Designing a minibinder against Csm2

The target was Csm2, a type III-A CRISPR-associated protein from Thermodesulfobacteriota. Every structure and effect described here came from a computational model and remains a plausible but untested prediction.

Target sequence: MSACEFEKEIDAIIVQGDPKTLVRVAEQIAGRMTPKRRDGRVDEGSSVTTSQIRNIYGTSKTIQMKLKKDNIAEMFGRLVLLKPKMAYADGRVNKGSSQDRAKVPGFKTLVECLSHAIDLADGREERMKRFFDFFEAILAYHKAEGGK

Starting binder: MAKKLTYEEFEEKAEEVLEAAKNGDEETASSLYAALYELYIEQRSDELSELVSNLSDRYIFGDD

Computed backbone of the complex, before any changes:
Amino acid sequence: MSACEFEKEIDAIIVQGDPKTLVRVAEQIAGRMTPKRRDGRVDEGSSVTTSQIRNIYGTSKTIQMKLKKDNIAEMFGRLVLLKPKMAYADGRVNKGSSQDRAKVPGFKTLVECLSHAIDLADGREERMKRFFDFFEAILAYHKAEGGK
Amino acid sequence: MAKKLTYEEFEEKAEEVLEAAKNGDEETASSLYAALYELYIEQRSDELSELVSNLSDRYIFGDD
């Protein structure tokens, strides 16, 4: 059973440190986050917004900026706690008060992929740095794809 | 041969992103931002990663 879309590719990104796969998969995830209408324009009502990402990214960046050789275990613990925060955010975004279906399916894709990447980082400094690069790449391509 | 940029050249490209955004040219800003990230990941260093992360804050999440 797959932990997420792109499961094997995320292994290559986090465990093996493959930058070409990192860029390619980040762009594919960003595409899931910015679905298009039949006319080719971004379907904003079903797209991930930067405000939906803000708290998750902010937590991730704080961990990134504090990470040092003498606090890796502590920082990884904080990164692991990002997983329930992301799951809660997904519940808010996709199971709003009036509907029980995914309004923004790309947010679920994002959360599941990041959660898997955190598991693979496994308290290793170099892998945690690859996680931060992966998240940053997804942000870059989300913006380039027309994400708001 | 792959193009390699100095730190100062990365700073200049980051400012181009922010200037395009300031001018309301979002298509240019977002394209330049993604291109800068691709150059960054080929040359990755901790110094450049901090530059890129600060750009993301300023461009995506802030109005500095």
């Amino acid at each position: 059973m797959s932990a997420c879309e792109f499961e094997k590719e995320i292994d290559a990104i986090i465990v093996q440190g493959d930058p070409k796969t990192l860029v390619r998969v980040a762009e594919q995830i960003a595409g899931r986050m910015t679905p298009k209408r039949r006319d080719g324009r971004v379907d904003e009502g079903s797209s991930v917004t930067t405000s939906q990402i803000r708290n998750i990214y902010g937590t991730s960046k704080t961990i990134q900026m504090k990470l040092k050789k003498d606090n890796i275990a502590e920082m990884f613990g904080r990164l692991v706690l990002l997983k329930p925060k992301m799951a809660y955010a997904d519940g808010r975004v996709n199971k709003g008060s009036s509907q029980d279906r995914a309004k923004v399916p790309g947010f679920k894709t994002l959360v599941e992929c990041l959660s898997h990447a955190i598991d693979l980082a496994d308290g290793r400094e170099e892998r945690m740095k690859r996680f931060f690069d992966f998240f940053e790449a997804i942000l870059a391509y989300h913006k380039a794809e027309g994400g708001k | 041969m792959a193009k390699k940029l100095t730190y100062e050249e990365f700073e200049e490209k980051a400012e181009e992103v922010l200037e395009a955004a300031k001018n309301g040219d979002e298509e240019t800003a977002s394209s330049l931002y993604a291109a800068l990230y691709e150059l960054y990941i080929e040359q990755r260093s901790d110094e450049l990663s901090e530059l890129v992360s600060n750009l993301s804050d300023r461009y995506i999440f802030g109005d500095d």

The 64-residue binder lay against a largely helical surface. Its helix 2 placed Y33, A34 and Y37 along the target's A137, A140 and Y141. Helix 3 made polar contacts with the target's Y57, K61, K129 and E136, and ended with I60 and F61 against the target's T50 and L139. Each trial modified the best design so far, the current lead, and was compared with it.

Trial 1. A34M, in helix 2, underperformed in silico and was dropped. The alanine had rested against the target's Y141, and with methionine the model could not place the binder reliably. A long, flexible side chain may have fitted this spot poorly.

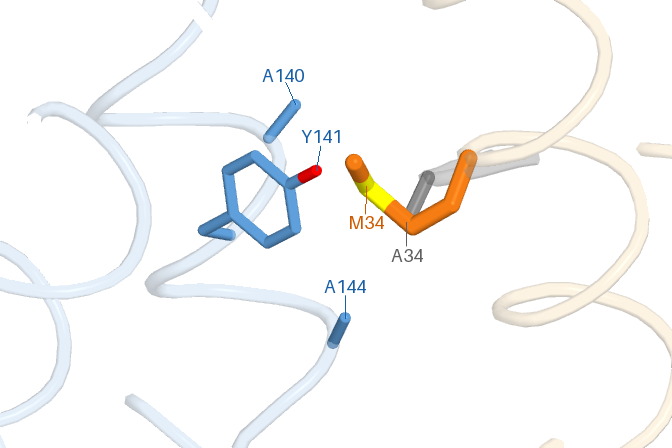
A34M near the target's A140, Y141 and A144, with the old side chain gray, the new one orange and target residues blue. Each close-up shows one of several predicted models, with close polar atoms joined by dashes; the discussion ignores those that don't recur across predictions.

Trial 2. N54L, in helix 3, was expected to hurt and was set aside. Asparagine had hydrogen-bonded to the target's K61, which leucine's side chain cannot do. That loss may explain why no dependable binding arrangement emerged.

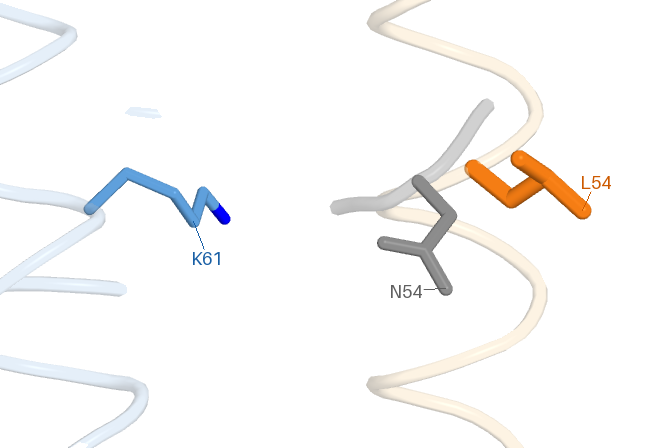
N54L beside the target's K61.

Trial 3. Y37L, in helix 2, outperformed the starting design in silico and became the current lead. Leucine gave up tyrosine's contact with the target's L22 and its hydrogen bond to the D133 backbone, but still covered E136, A137 and A140. The binder's I41 also reached the target's V23, suggesting that a smaller side chain let the helix settle more comfortably.

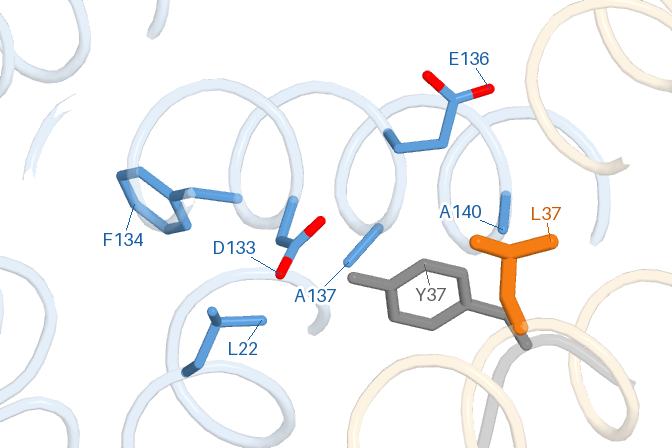
Y37L with the target's L22, D133, E136, A137 and A140.

Trial 4. Y59F, in helix 3, was expected to hurt, so tyrosine stayed. Both rings lay against the target's K143, although the binder's Y33 lost touch with that lysine. The contacts did not reveal why the hydroxyl mattered.

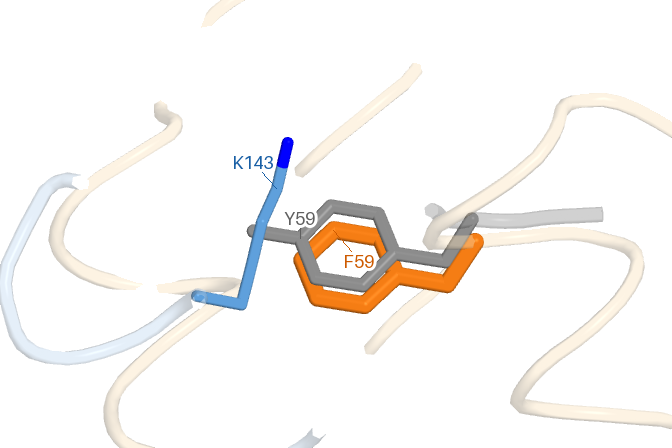
Y59F beside the target's K143.

Trial 5. E38K, in helix 2, was expected to help and was adopted. Lysine stayed against the target's V23 but lost glutamate's packing and hydrogen bond with Y141. The binder's I41 shifted from the target's D133 to A137, while its R44 traded a salt bridge with D133 for contact with P19 and a hydrogen bond to the G17 backbone. The benefit may have come from this wider rearrangement.

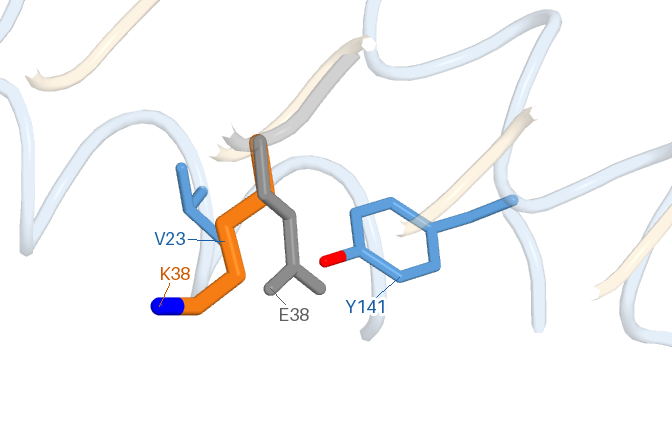
E38K with the target's V23 and Y141.

Trial 6. Together, S30K, Y33W, K38P and I41L underperformed badly in silico and were discarded. These helix 2 positions had spanned the target from K143 to P19, and the variant found no convincing placement. Proline tends to break helices, making K38P a suspect, but no substitution was tested alone.

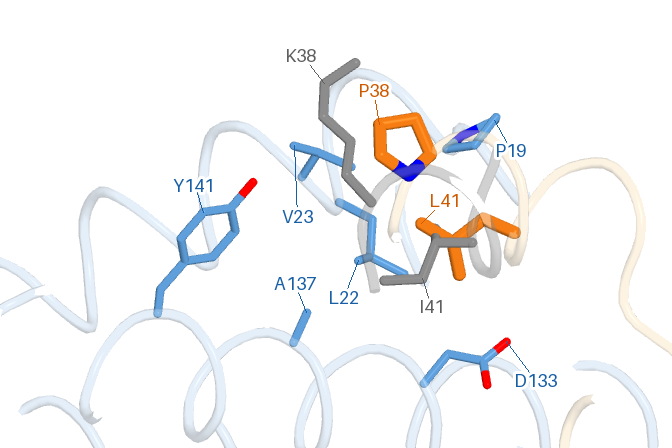
I41L and K38P near the target's P19, L22, V23 and Y141.

Trial 7. The combination of D46E, S56A, F61Y and D63E was expected to hurt and was not kept. The longer acids at binder positions 46 and 63 lost the salt bridges to the target's K129 and R54, respectively. Alanine touched the target's E136 without serine's hydrogen bond, and tyrosine lost phenylalanine's contact with the target's T50 and its backbone hydrogen bond to R54. New contacts elsewhere apparently did not compensate, though the blame could not be divided.

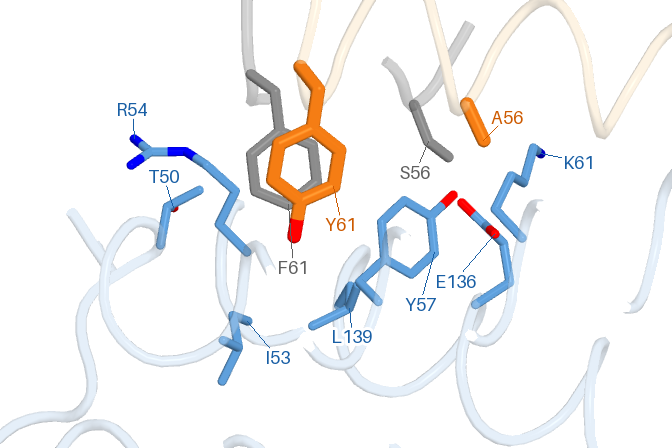
F61Y and S56A with the target's T50, R54, Y57 and E136.

Trial 8. E26S, D46E, Y59E and F61M fell far behind the current lead in silico and were rejected. The model gave no trustworthy arrangement. Removing the aromatic rings that had met the target's K143, T50, R54 and Y57 may have been costly, as may altering the acid paired with its K129.

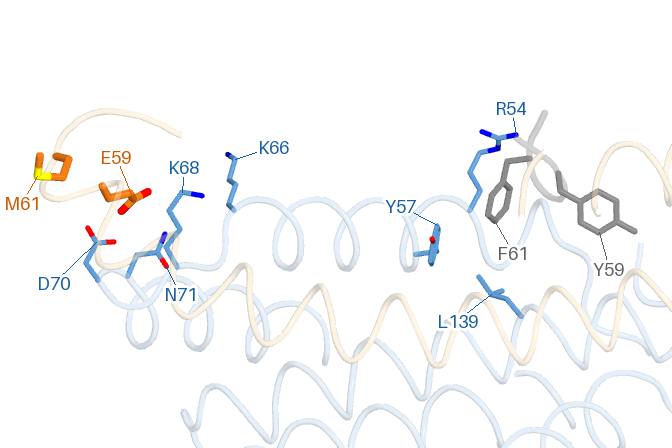
F61M and Y59E, laid onto the earlier design's pose, with target residues including R54, Y57 and L139.

Trial 9. I60V, in helix 3, outperformed the current lead in silico and replaced it. Valine met the same target residues, T50 and L139, with one carbon fewer. A slightly easier fit was possible, but the contacts did not explain the gain.

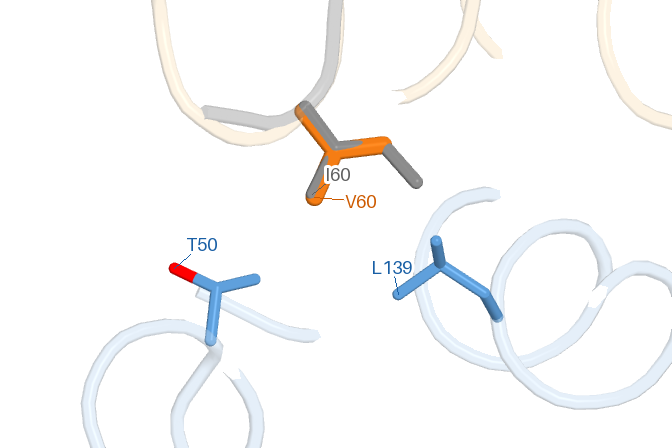
I60V with the target's T50 and L139.

Trial 10. F61D, at the end of helix 3, was expected to hurt severely, and phenylalanine was retained. The ring had nestled among the target's T50, R54, Y57 and L139, whereas the aspartate variant could not be positioned with confidence. A small charged group probably could not replace that broad nonpolar surface, even near an arginine.

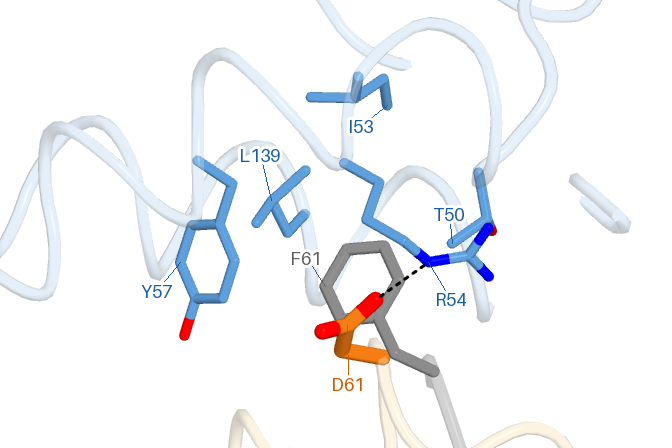
F61D among the target's T50, R54, Y57 and L139.

Trial 11. R44E, in the loop after helix 2, made little difference in silico and was not adopted. Glutamate kept the contact with the target's P19, losing both the hydrogen bond to the G17 backbone and an unfavorable proximity to R130. These effects may have cancelled, or both may have been minor.

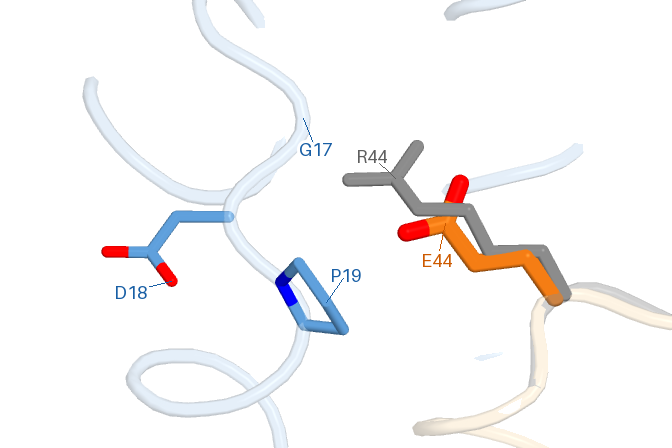
R44E near the target's G17, D18 and P19.

Trial 12. S56D, in helix 3, underperformed by a wide margin in silico and was abandoned. Serine had hydrogen-bonded to the target's E136. Aspartate instead bonded to the target's Y57 and touched L139, but brought a negative charge close to E136. Repulsion likely outweighed those new contacts, and the binder's Y40 also lost its hold on the target's D133.

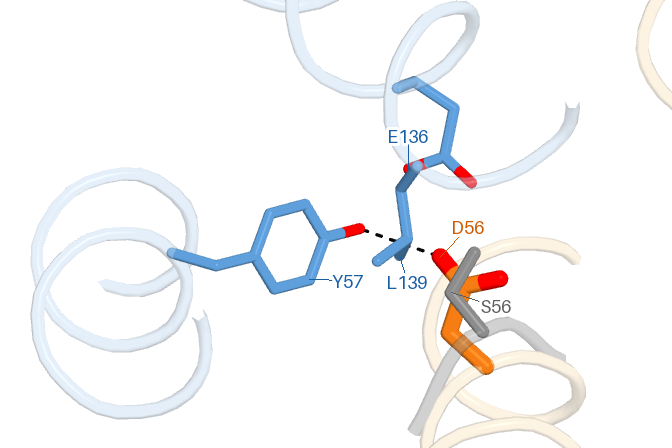
S56D with the target's Y57, E136 and L139.

Trial 13. S30K, A34I, S49R and V52F were jointly expected to help, and all entered the current lead. In helix 2, lysine moved from serine's partner, the target's K143, to A144 and hydrogen-bonded to its backbone. Isoleucine extended alanine's contact with the target's Y141 to A140 and A144, so the earlier methionine result had not meant that only alanine fitted. In helix 3, arginine replaced a serine that had scarcely reached the target. It lay along the target's Q64 and K129 and formed a salt bridge with D133, despite sharing K129's charge. Phenylalanine, like valine, rested on the target's E136. Broader coverage probably helped, but no single substitution could be credited.

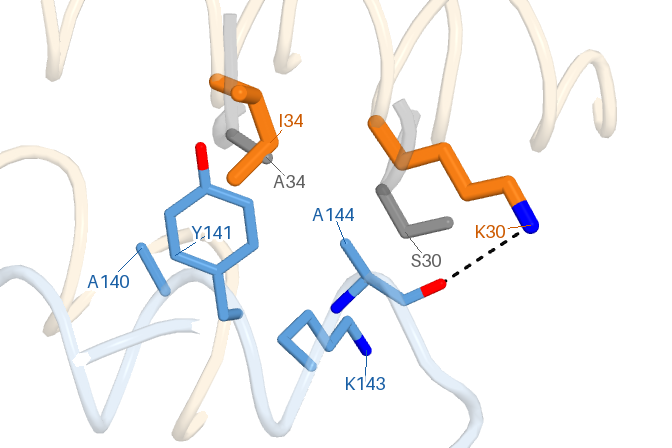
A34I and S30K with the target's A140, Y141, K143 and A144.

Trial 14. With M1F, the predicted performance was essentially unchanged, and methionine stayed. Neither side chain at the binder's N-terminus made lasting contact with the target, so the ring presumably had nothing to contribute.

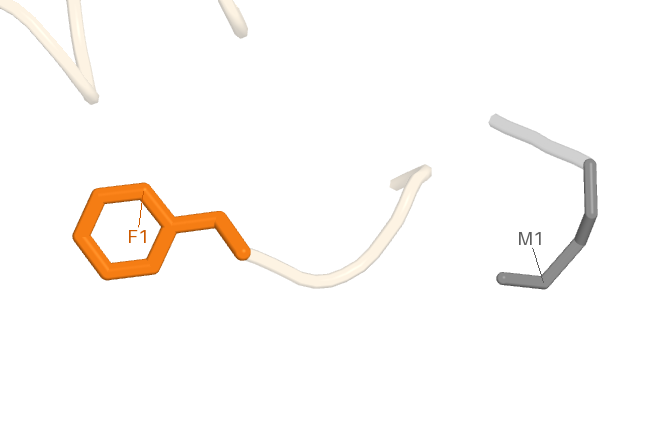
M1F, with the old binder laid onto the new pose and no target residue close enough to be drawn.

Trial 15. D57M, in helix 3, roughly matched the current lead in silico and was not carried forward. Methionine gave up the salt bridge with the target's K61 but packed against both that lysine and the target's Y57. Meanwhile, the binder's S53 switched its hydrogen bond from the target's K61 to E136. Added packing may have offset the lost charge pair.

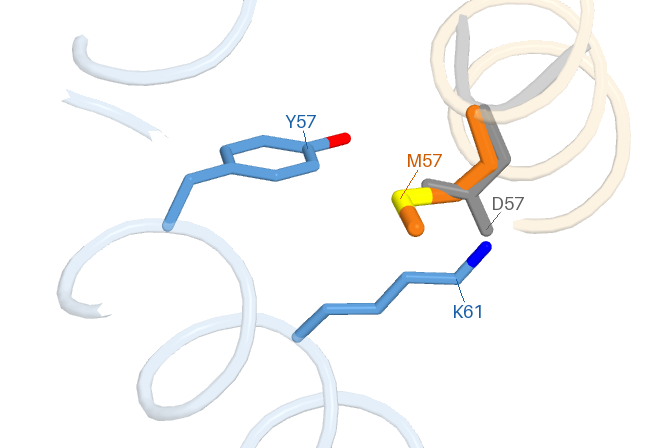
D57M with the target's Y57 and K61.

Trial 16. K30F, R44H, R49N and N54Q were expected to hurt greatly and were dropped. No reliable complex was predicted. The substitutions removed three positive side chains, including those bonded to the target's A144 backbone and D133, and lengthened the amide that had met its K61. Their individual effects remained unresolved.

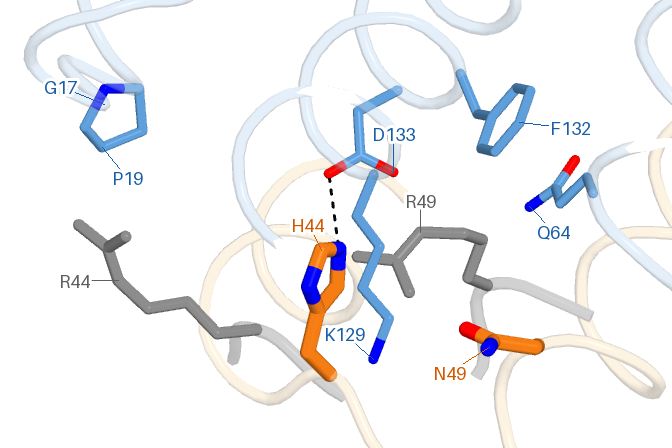
R49N and R44H near the target's G17, P19, Q64, K129 and D133.

The best design came from trial 13 and carried S30K, A34I, Y37L, E38K, S49R, V52F and I60V. It far outperformed the starting binder in silico, with a confidently predicted interface.

Final binder: MAKKLTYEEFEEKAEEVLEAAKNGDEETAKSLYIALLKLYIEQRSDELRELFSNLSDRYVFGDD

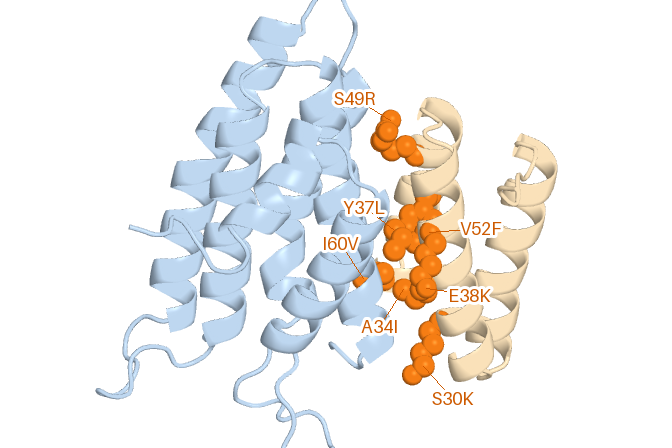
The whole final complex, with the target pale blue, the binder pale orange and side chains that differ from the start shown as orange spheres.

The predictions favored two binder helices with well-fitted nonpolar contacts and polar partners around them. On helix 2, leucine suited position 37 over the target's A137 and A140, and lysine was preferred to glutamate at 38. On helix 3, the model favored valine at 60 and phenylalanine at 61 against the target's T50 and L139, with tyrosine at 59 beside its K143. Small, neutral S56 and polar N54 supplied the binder's hydrogen bonds to the target's E136 and K61. The binder's K30, I34, R49 and F52 were supported only as a set, while positions 1, 44 and 57 tolerated the single substitutions tried.

The predictions argued against aspartate at binder positions 56 and 61, methionine at 34, leucine at 54 and phenylalanine at 59. Proline within helix 2 and longer acids at 46 and 63 also looked unfavorable, though they were tested only in combinations.